# Design review: a helical minibinder for a bacterial bifunctional nuclease family protein

The starting design was a 66-residue, three-helix minibinder that lay against a bacterial bifunctional nuclease family protein, possibly a single domain of it. All structures and binding outcomes here were computed, not measured in a laboratory.

Target: MKQAEVIGILLDENSKVPIVVLKTLEDNMQLPIWIGPVEAMAIQNALDNVEPARPMTHDLIKEILFGLDVKVERVVITSLTDNTFYANLVLNSKGNEVIIDSRPSDAIAIALRTNSPIFIKEEVFETLKKEMDPDKRLSDYLDSLSPEDFGKYKM

Starting design: SSAEIMYYQLMMFLQPLAEMADPKTKKVIDRTMQRLEDKFAKGITEQDVESIFERFKREIREVENQ

Predicted complex (target, then binder):
């Protein structure tokens, strides 16, 4: 697994859909993920270290985990299937590992609030490599593309 | 901005490609990523991304036709 950090949030001006960008620490590989606006705001608030006047959902989740003495050990972006990223929250409850399926956006928002590391599995990068290894010459594959044809990957 | 999004999408495509490419192709990909990074630091435009991508396609074709 490669550890990653959140670079920031962008807005896709055409679709109005926010994008969170991850960057791997080891080799600076960049991974844009299209996310929902509520989750984007939650991530941005955590990046800005904003304490909301009213508890937000992801802050409430953190408080629940803290109140139950459950630690967020790590977040893992586990796979890319049908242009959708999948993630796990890896929890520790009294020495027991608990793995929760999560949208990457929610997992990232929680990881930032709990100061937990974010990882990307090698499988994600292997999937991306397979998509770029066509049966034909690379130049022929590239000639079929325009900037608009690069895929969008969802939470 | 649209240009920044195009930058991240193209970088996400190029980075794994560089890892699997032969040495000559990898050099073209690395140069392309460097051109993108340099423009990004200075305020990249959609025209910059399109121009760099068109240059990339041409350079790959040249390497393949050697």
């Amino acid at each position: 697994m490669k550890q990653a950090e959140v670079i920031g949030i962008l807005l896709d001006e055409n679709s109005k859909v926010p994008i969170v960008v991850l960057k791997t620490l080891e080799d600076n590989m960049q991974l844009p993920i299209w996310i929902g606006p509520v989750e984007a705001m939650a991530i941005q608030n955590a990046l800005d270290n904003v304490e909301p006047a009213r508890p937000m959902t992801h802050d409430l989740i953190k408080e629940i985990l803290f109140g139950l003495d459950v630690k967020v050990e790590r977040v893992v972006i586990t796979s890319l299937t049908d242009n959708t990223f999948y993630a796990n929250l890896v929890l520790n409850s009294k020495g027991n590992e608990v793995i929760i399926d999560s949208r990457p956006s929610d997992a990232i928002a929680i990881a930032l609030r709990t100061n937990s590391p974010i990882f990307i599995k090698e499988e994600v990068f292997e999937t991306l490599k397979k998509e770029m290894d066509p049966d034909k010459r690379l130049s022929d594959y590239l000639d079929s593309l325009s900037p608009e044809d690069f895929g969008k990957y969802k939470m | 901005s649209s240009a920044e999004i195009m930058y991240y999408q193209l970088m996400m495509f190029l980075q794994p490609l560089a890892e699997m490419a032969d040495p000559k192709t990898k050099k073209v990909i690395d140069r392309t990523m460097q051109r993108l990074e340099d423009k990004f630091a200075k305020g990249i435009t959609e025209q910059d991304v399109e121009s760099i991508f068109e240059r990339f396609k041409r350079e790959i074709r040249e390497v393949e036709n050697q």

Binder helix 1 ran across the target's strands, including P32 and W34, toward the helix bearing K129 and M132. Binder helix 3 covered the target's stretch from R137 to F150. Each variant was made from the parent, meaning the best design so far, and compared with it.

## 1. I5L, L10V, I60M

Together, I5L, L10V and I60M were a predicted setback. In the parent, I5 touched target D12 and I19, binder L10 met target F150, and I60 rested on target L138, S139 and L142. The variant could not be placed reliably. All three swaps kept hydrophobic character, so shape may have mattered.

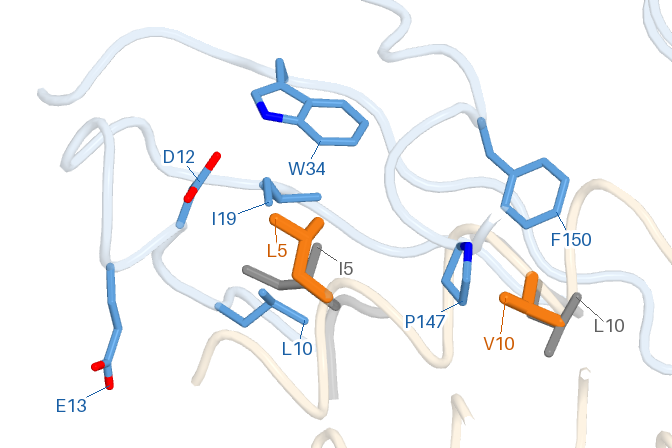
I5L and L10V near target D12, I19 and F150, with old side chains gray, new ones orange and target residues blue. Each close-up shows one of several predicted models, with close polar atoms joined by dashes; the description keeps to bonds found in a majority of the models.

## 2. E19Q, N65E

It seemed that E19Q and N65E, placed in the parent, were inconsequential for predicted binding. Q19 traded a salt bridge to target K129 for a hydrogen bond, while removing a negative charge near target D27. E65 only grazed target R137, to which N65 had hydrogen-bonded. Gains and losses may have cancelled.

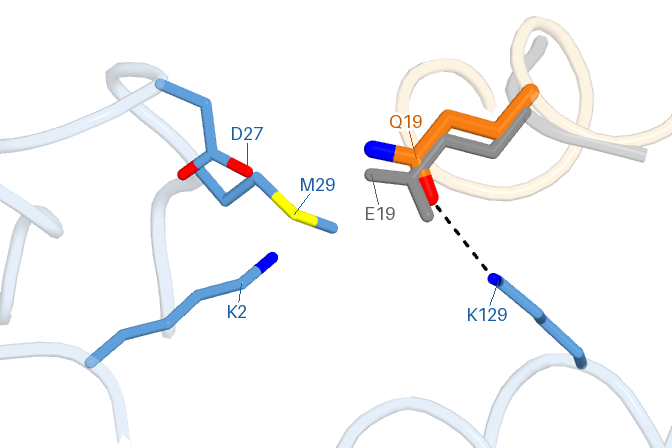
E19Q with target D27, M29 and K129.

## 3. E50H

For E50H, the predicted binding verdict was favorable. On helix 3, E50 had sat near the like charge of target E148. Histidine hydrogen-bonded to that glutamate and leaned on target P147, while binder K57 gained a hydrogen bond to the target's L145 backbone. Replacing repulsion with a donor probably explained the gain, and this variant became the parent.

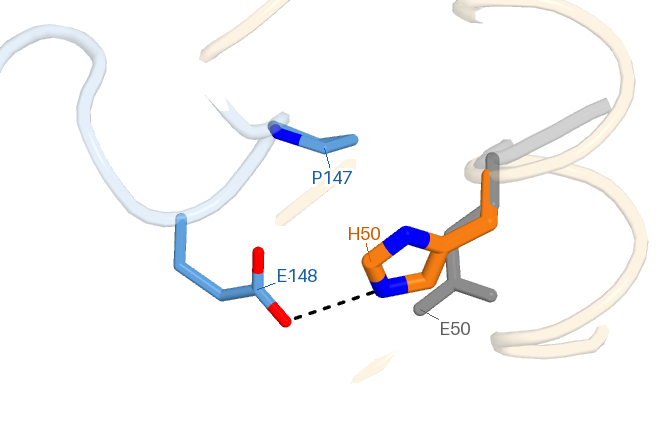
E50H with target P147 and E148.

## 4. M6R

M6R was a wash in the prediction. Arginine lay against target P147 as methionine had, though binder F13 lost touch with target M132. Arginine's long hydrocarbon stem apparently sufficed, and the parent stayed.

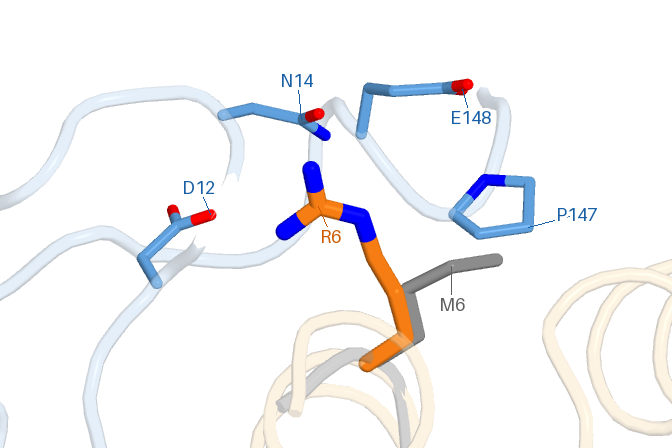
M6R with target D12, P147 and E148.

## 5. Y7L, Q9E

Y7L with Q9E appeared strongly unfavorable to modelled binding, and the binder's position became uncertain. Y7 had only brushed target Q30, whereas Q9 met target W34 and hydrogen-bonded to the F150 backbone. Glutamate lacks glutamine's donor group and may have put a charge in a sheltered spot, though Y7L could also have contributed.

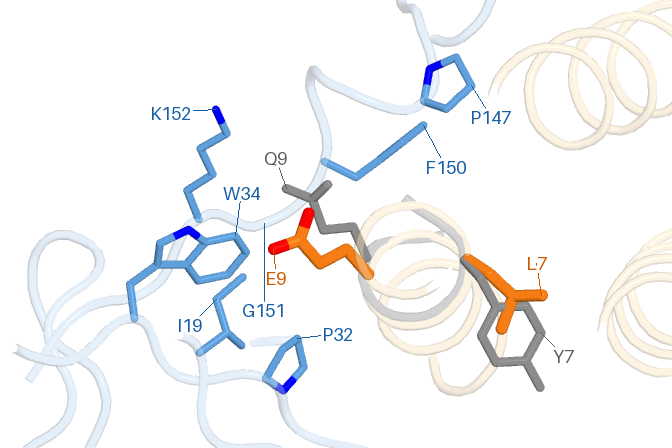
Q9E and Y7L laid onto the parent's pose, with target P32, W34 and F150.

## 6. S1Y, H50L, I60T

Looking at S1Y, H50L and I60T, the computed verdict was unfavorable, with no dependable binding arrangement. S1 had been peripheral. Leucine could not reproduce H50's hydrogen bond to target E148, and threonine offered less nonpolar surface to target L138 and L142. Either loss was a plausible cause.

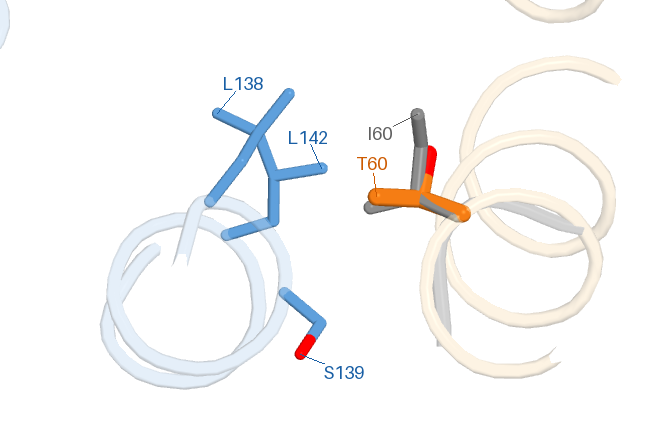
I60T with target L138, S139 and L142.

## 7. E4K

E4K was predicted to be a wash. Lysine settled against target L10, which glutamate had scarcely reached, and binder M20 picked up target M132. Tolerance of a charge reversal suggested an undemanding edge position, and the parent was kept.

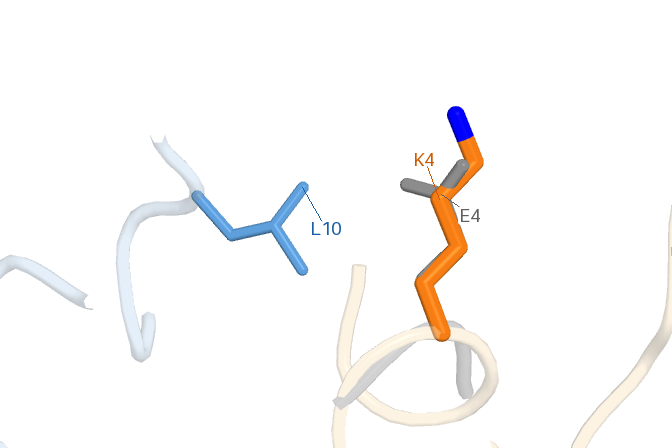
E4K with target L10.

## 8. E4Y, P16L, E19Y

Adding E4Y, P16L and E19Y seemed inconsequential for computed binding. Y4 remained marginal. L16 kept proline's contacts with target M29 and K129 and added L128 and M132. Y19 gave up the K129 salt bridge but hydrogen-bonded to target K2 and D27. Elsewhere, binder F13 and M20 gained contacts while Y8 and K57 lost some, perhaps evening the balance. The parent stood.

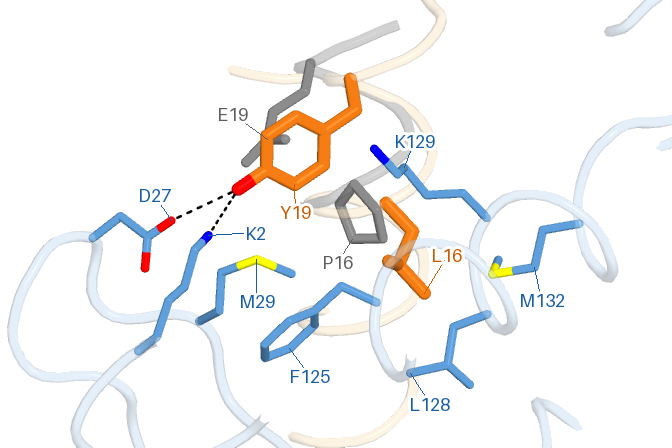
E19Y and P16L with target K2, D27, M29, L128, K129 and M132.

## 9. P16F, L17F

The modelled verdict on P16F with L17F was unfavorable, and no trustworthy complex emerged. P16 had faced target M29 and K129, and L17 target M132 and L138. Since leucine had fitted at position 16, two adjacent aromatic rings may simply have been too bulky.

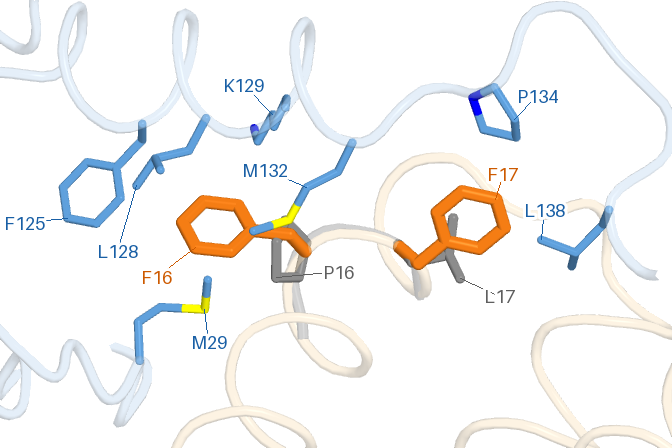
P16F and L17F with target M29, K129, M132 and L138.

## 10. S2N, Y8S, R61S

S2N, Y8S and R61S were a large predicted setback, leaving the binder without a settled position. S2 had hardly touched the target, but Y8 had covered target L10, V21, Q30 and P32. R61, though near the positive target R137, had formed salt bridges with D140 and D143. Serines probably left both sites underserved.

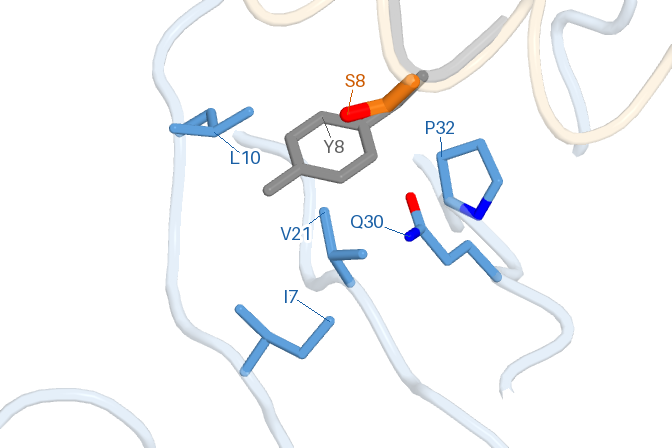
Y8S laid onto the parent's pose, with target L10, V21, Q30 and P32.

## 11. L10I, F53M

It seemed that L10I and F53M were unfavorable to predicted binding, and the docking was unreliable. Binder L10 and F53 had both touched target F150, with F53 also spanning L142 and L145 through P147. Flexible methionine may have replaced the flat ring poorly, or branched isoleucine may have suited the helix less well.

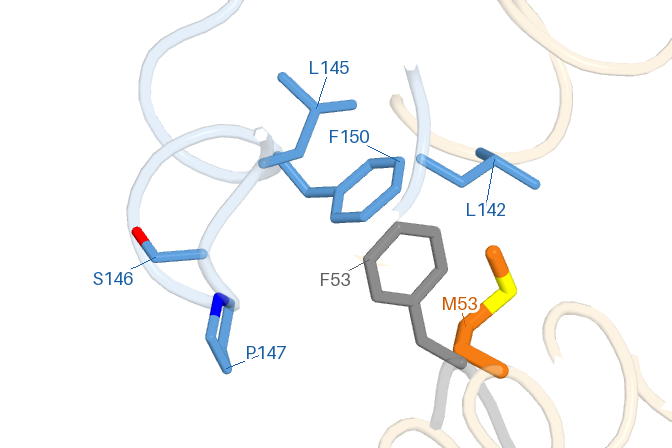
F53M with target L142, L145, S146, P147 and F150.

## 12. S2N, M12Q, F53E

For S2N, M12Q and F53E, the computed verdict was unfavorable, without a credible placement. Besides altering the peripheral S2, the variant put polar groups where M12 had met target L31, P32 and Y153 and where F53 had covered target L142 and F150. Such nonpolar surfaces probably could not repay the cost of shedding water.

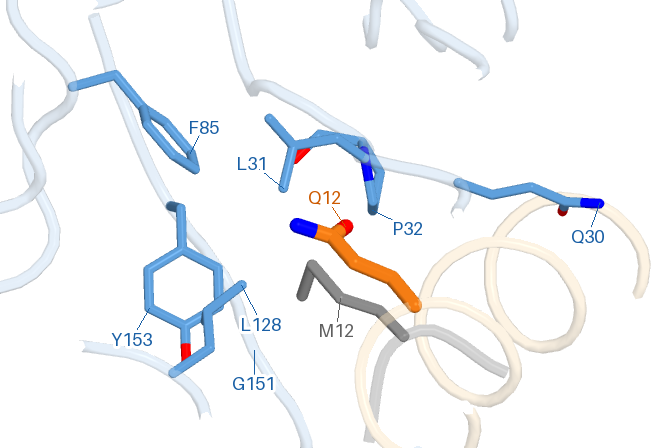
M12Q laid onto the parent's pose, with target L31, P32 and Y153.

## 13. S2Y, M20I, E64D

S2Y, M20I and E64D amounted to a predicted wash. Y2 reached target E148, and I20 added target M132 to its K129 contact. The shorter D64 kept hydrogen bonds to target S139 but lost the R137 salt bridge and the bond to the L138 backbone. Extra packing may have offset those losses, and the parent was retained.

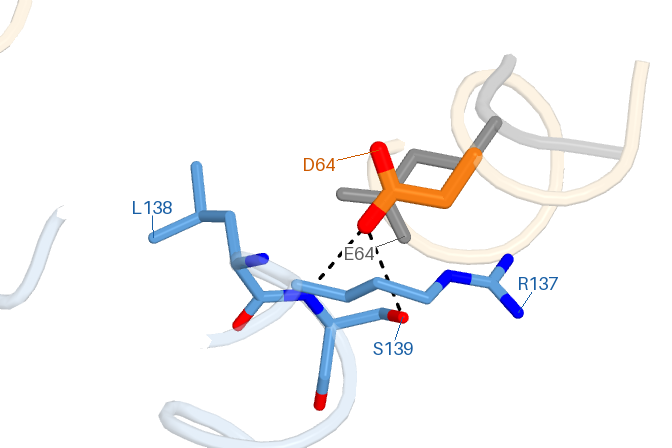
E64D with target R137, L138 and S139.

## 14. Q9T, P16L, D30N

Placed in the parent, Q9T, P16L and D30N appeared strongly favorable to predicted binding. T9 lost glutamine's backbone hydrogen bond but nestled against target P32, W34 and F150. L16 extended proline's reach to target F125, L128 and M132, and leucine generally suits a helix better. Position 30, on helix 2, made no lasting target contact in either form. Binder M12, F13 and M20 gained contacts, while Y8, F53 and K57 lost some.

Better nonpolar packing was a plausible reason, but no swap was isolated, and P16L had also appeared in the neutral variant 8. All three passed into the new parent.

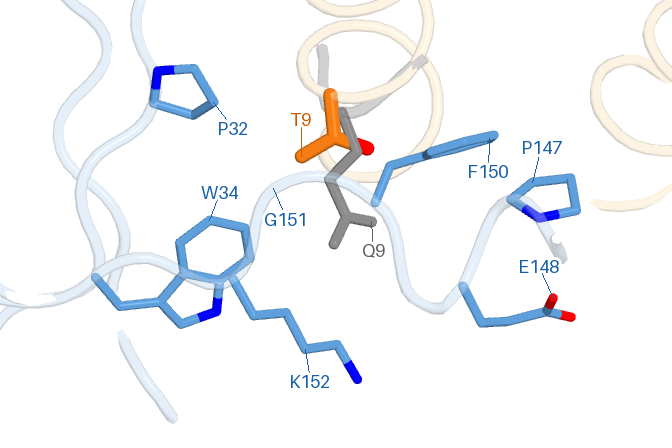
Q9T with target P32, W34 and F150.

## 15. L10M, E46K

Looking at L10M and E46K, the modelled binding verdict was favorable. M10 met target F150 just as leucine had, and K46 only skimmed target N14, where E46 had made no steady contact. The contacts did not explain the gain, although added positive charge might have suited the nearby acidic target surface. Both swaps were carried forward.

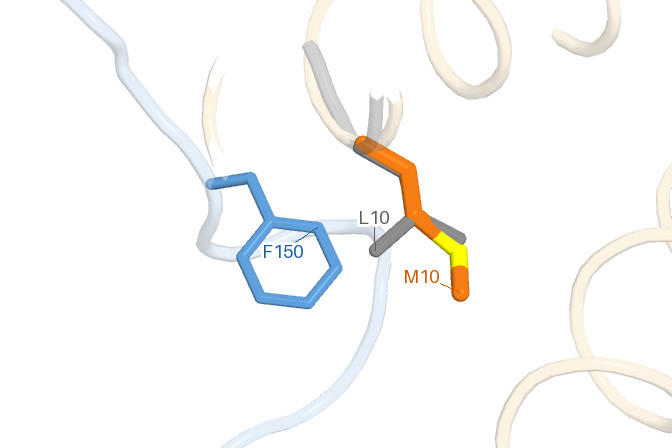
L10M with target F150.

## 16. M12E, H50R, F53M

M12E, H50R and F53M were a large computed setback, with no convincing pose. Glutamate introduced charge where M12 had lain on target Q30, L31 and P32, and methionine removed F53's ring from target L142 and F150. Arginine could in principle have paired with target E148, as H50 had, so the other two swaps were likelier causes.

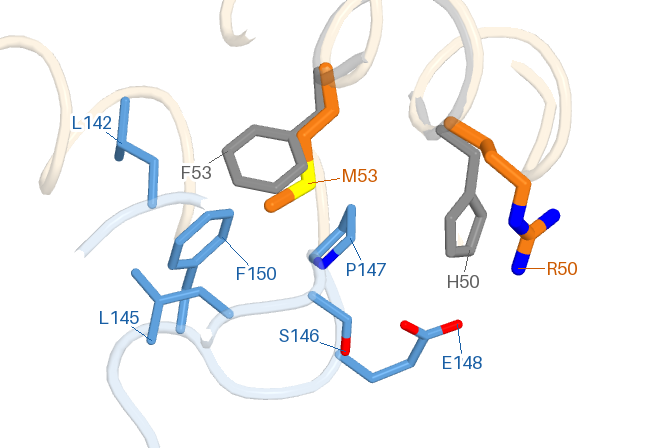
F53M and H50R laid onto the parent's pose, with target L142, P147, E148 and F150.

## The final design and what the target wants

Variant 15 was the best overall, with a confidently modelled interface and far better predicted binding than the start. It carried Q9T, L10M, P16L, D30N, E46K and E50H.

Final design: SSAEIMYYTMMMFLQLLAEMADPKTKKVINRTMQRLEDKFAKGITKQDVHSIFERFKREIREVENQ

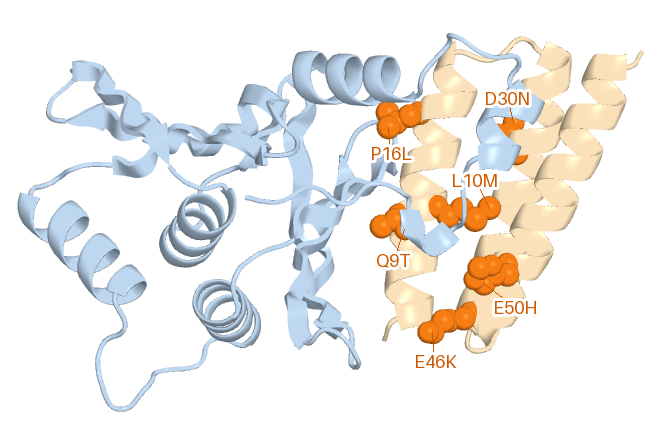
The final complex, with the target pale blue, the binder pale orange and side chains that differ from the start as orange spheres.

The predictions favored a broad nonpolar face on the binder. On helix 1, that meant aromatic Y8 over the target's strands, compact T9 by target W34, M10 and F13 against target F150, and M12 on target L31 and P32. Aliphatic L16 and L17 flanked target M132. On helix 3, aromatic F53 and branched I60 covered the surface around target L142.

Polar groups belonged at the rim. The only gain traced to a single swap came from replacing an acid with histidine at binder position 50, opposite target E148. R61 and E64 supplied complementary charges to target D143 and R137. Binder positions 4, 6 and 19 tolerated other side chains.

The predictions disfavored variants with acids at binder positions 9, 12 or 53, paired rings at 16 and 17, serines at 8 and 61, or any tested replacement of F53 or I60. Those swaps all came in combinations, so their individual costs remained uncertain.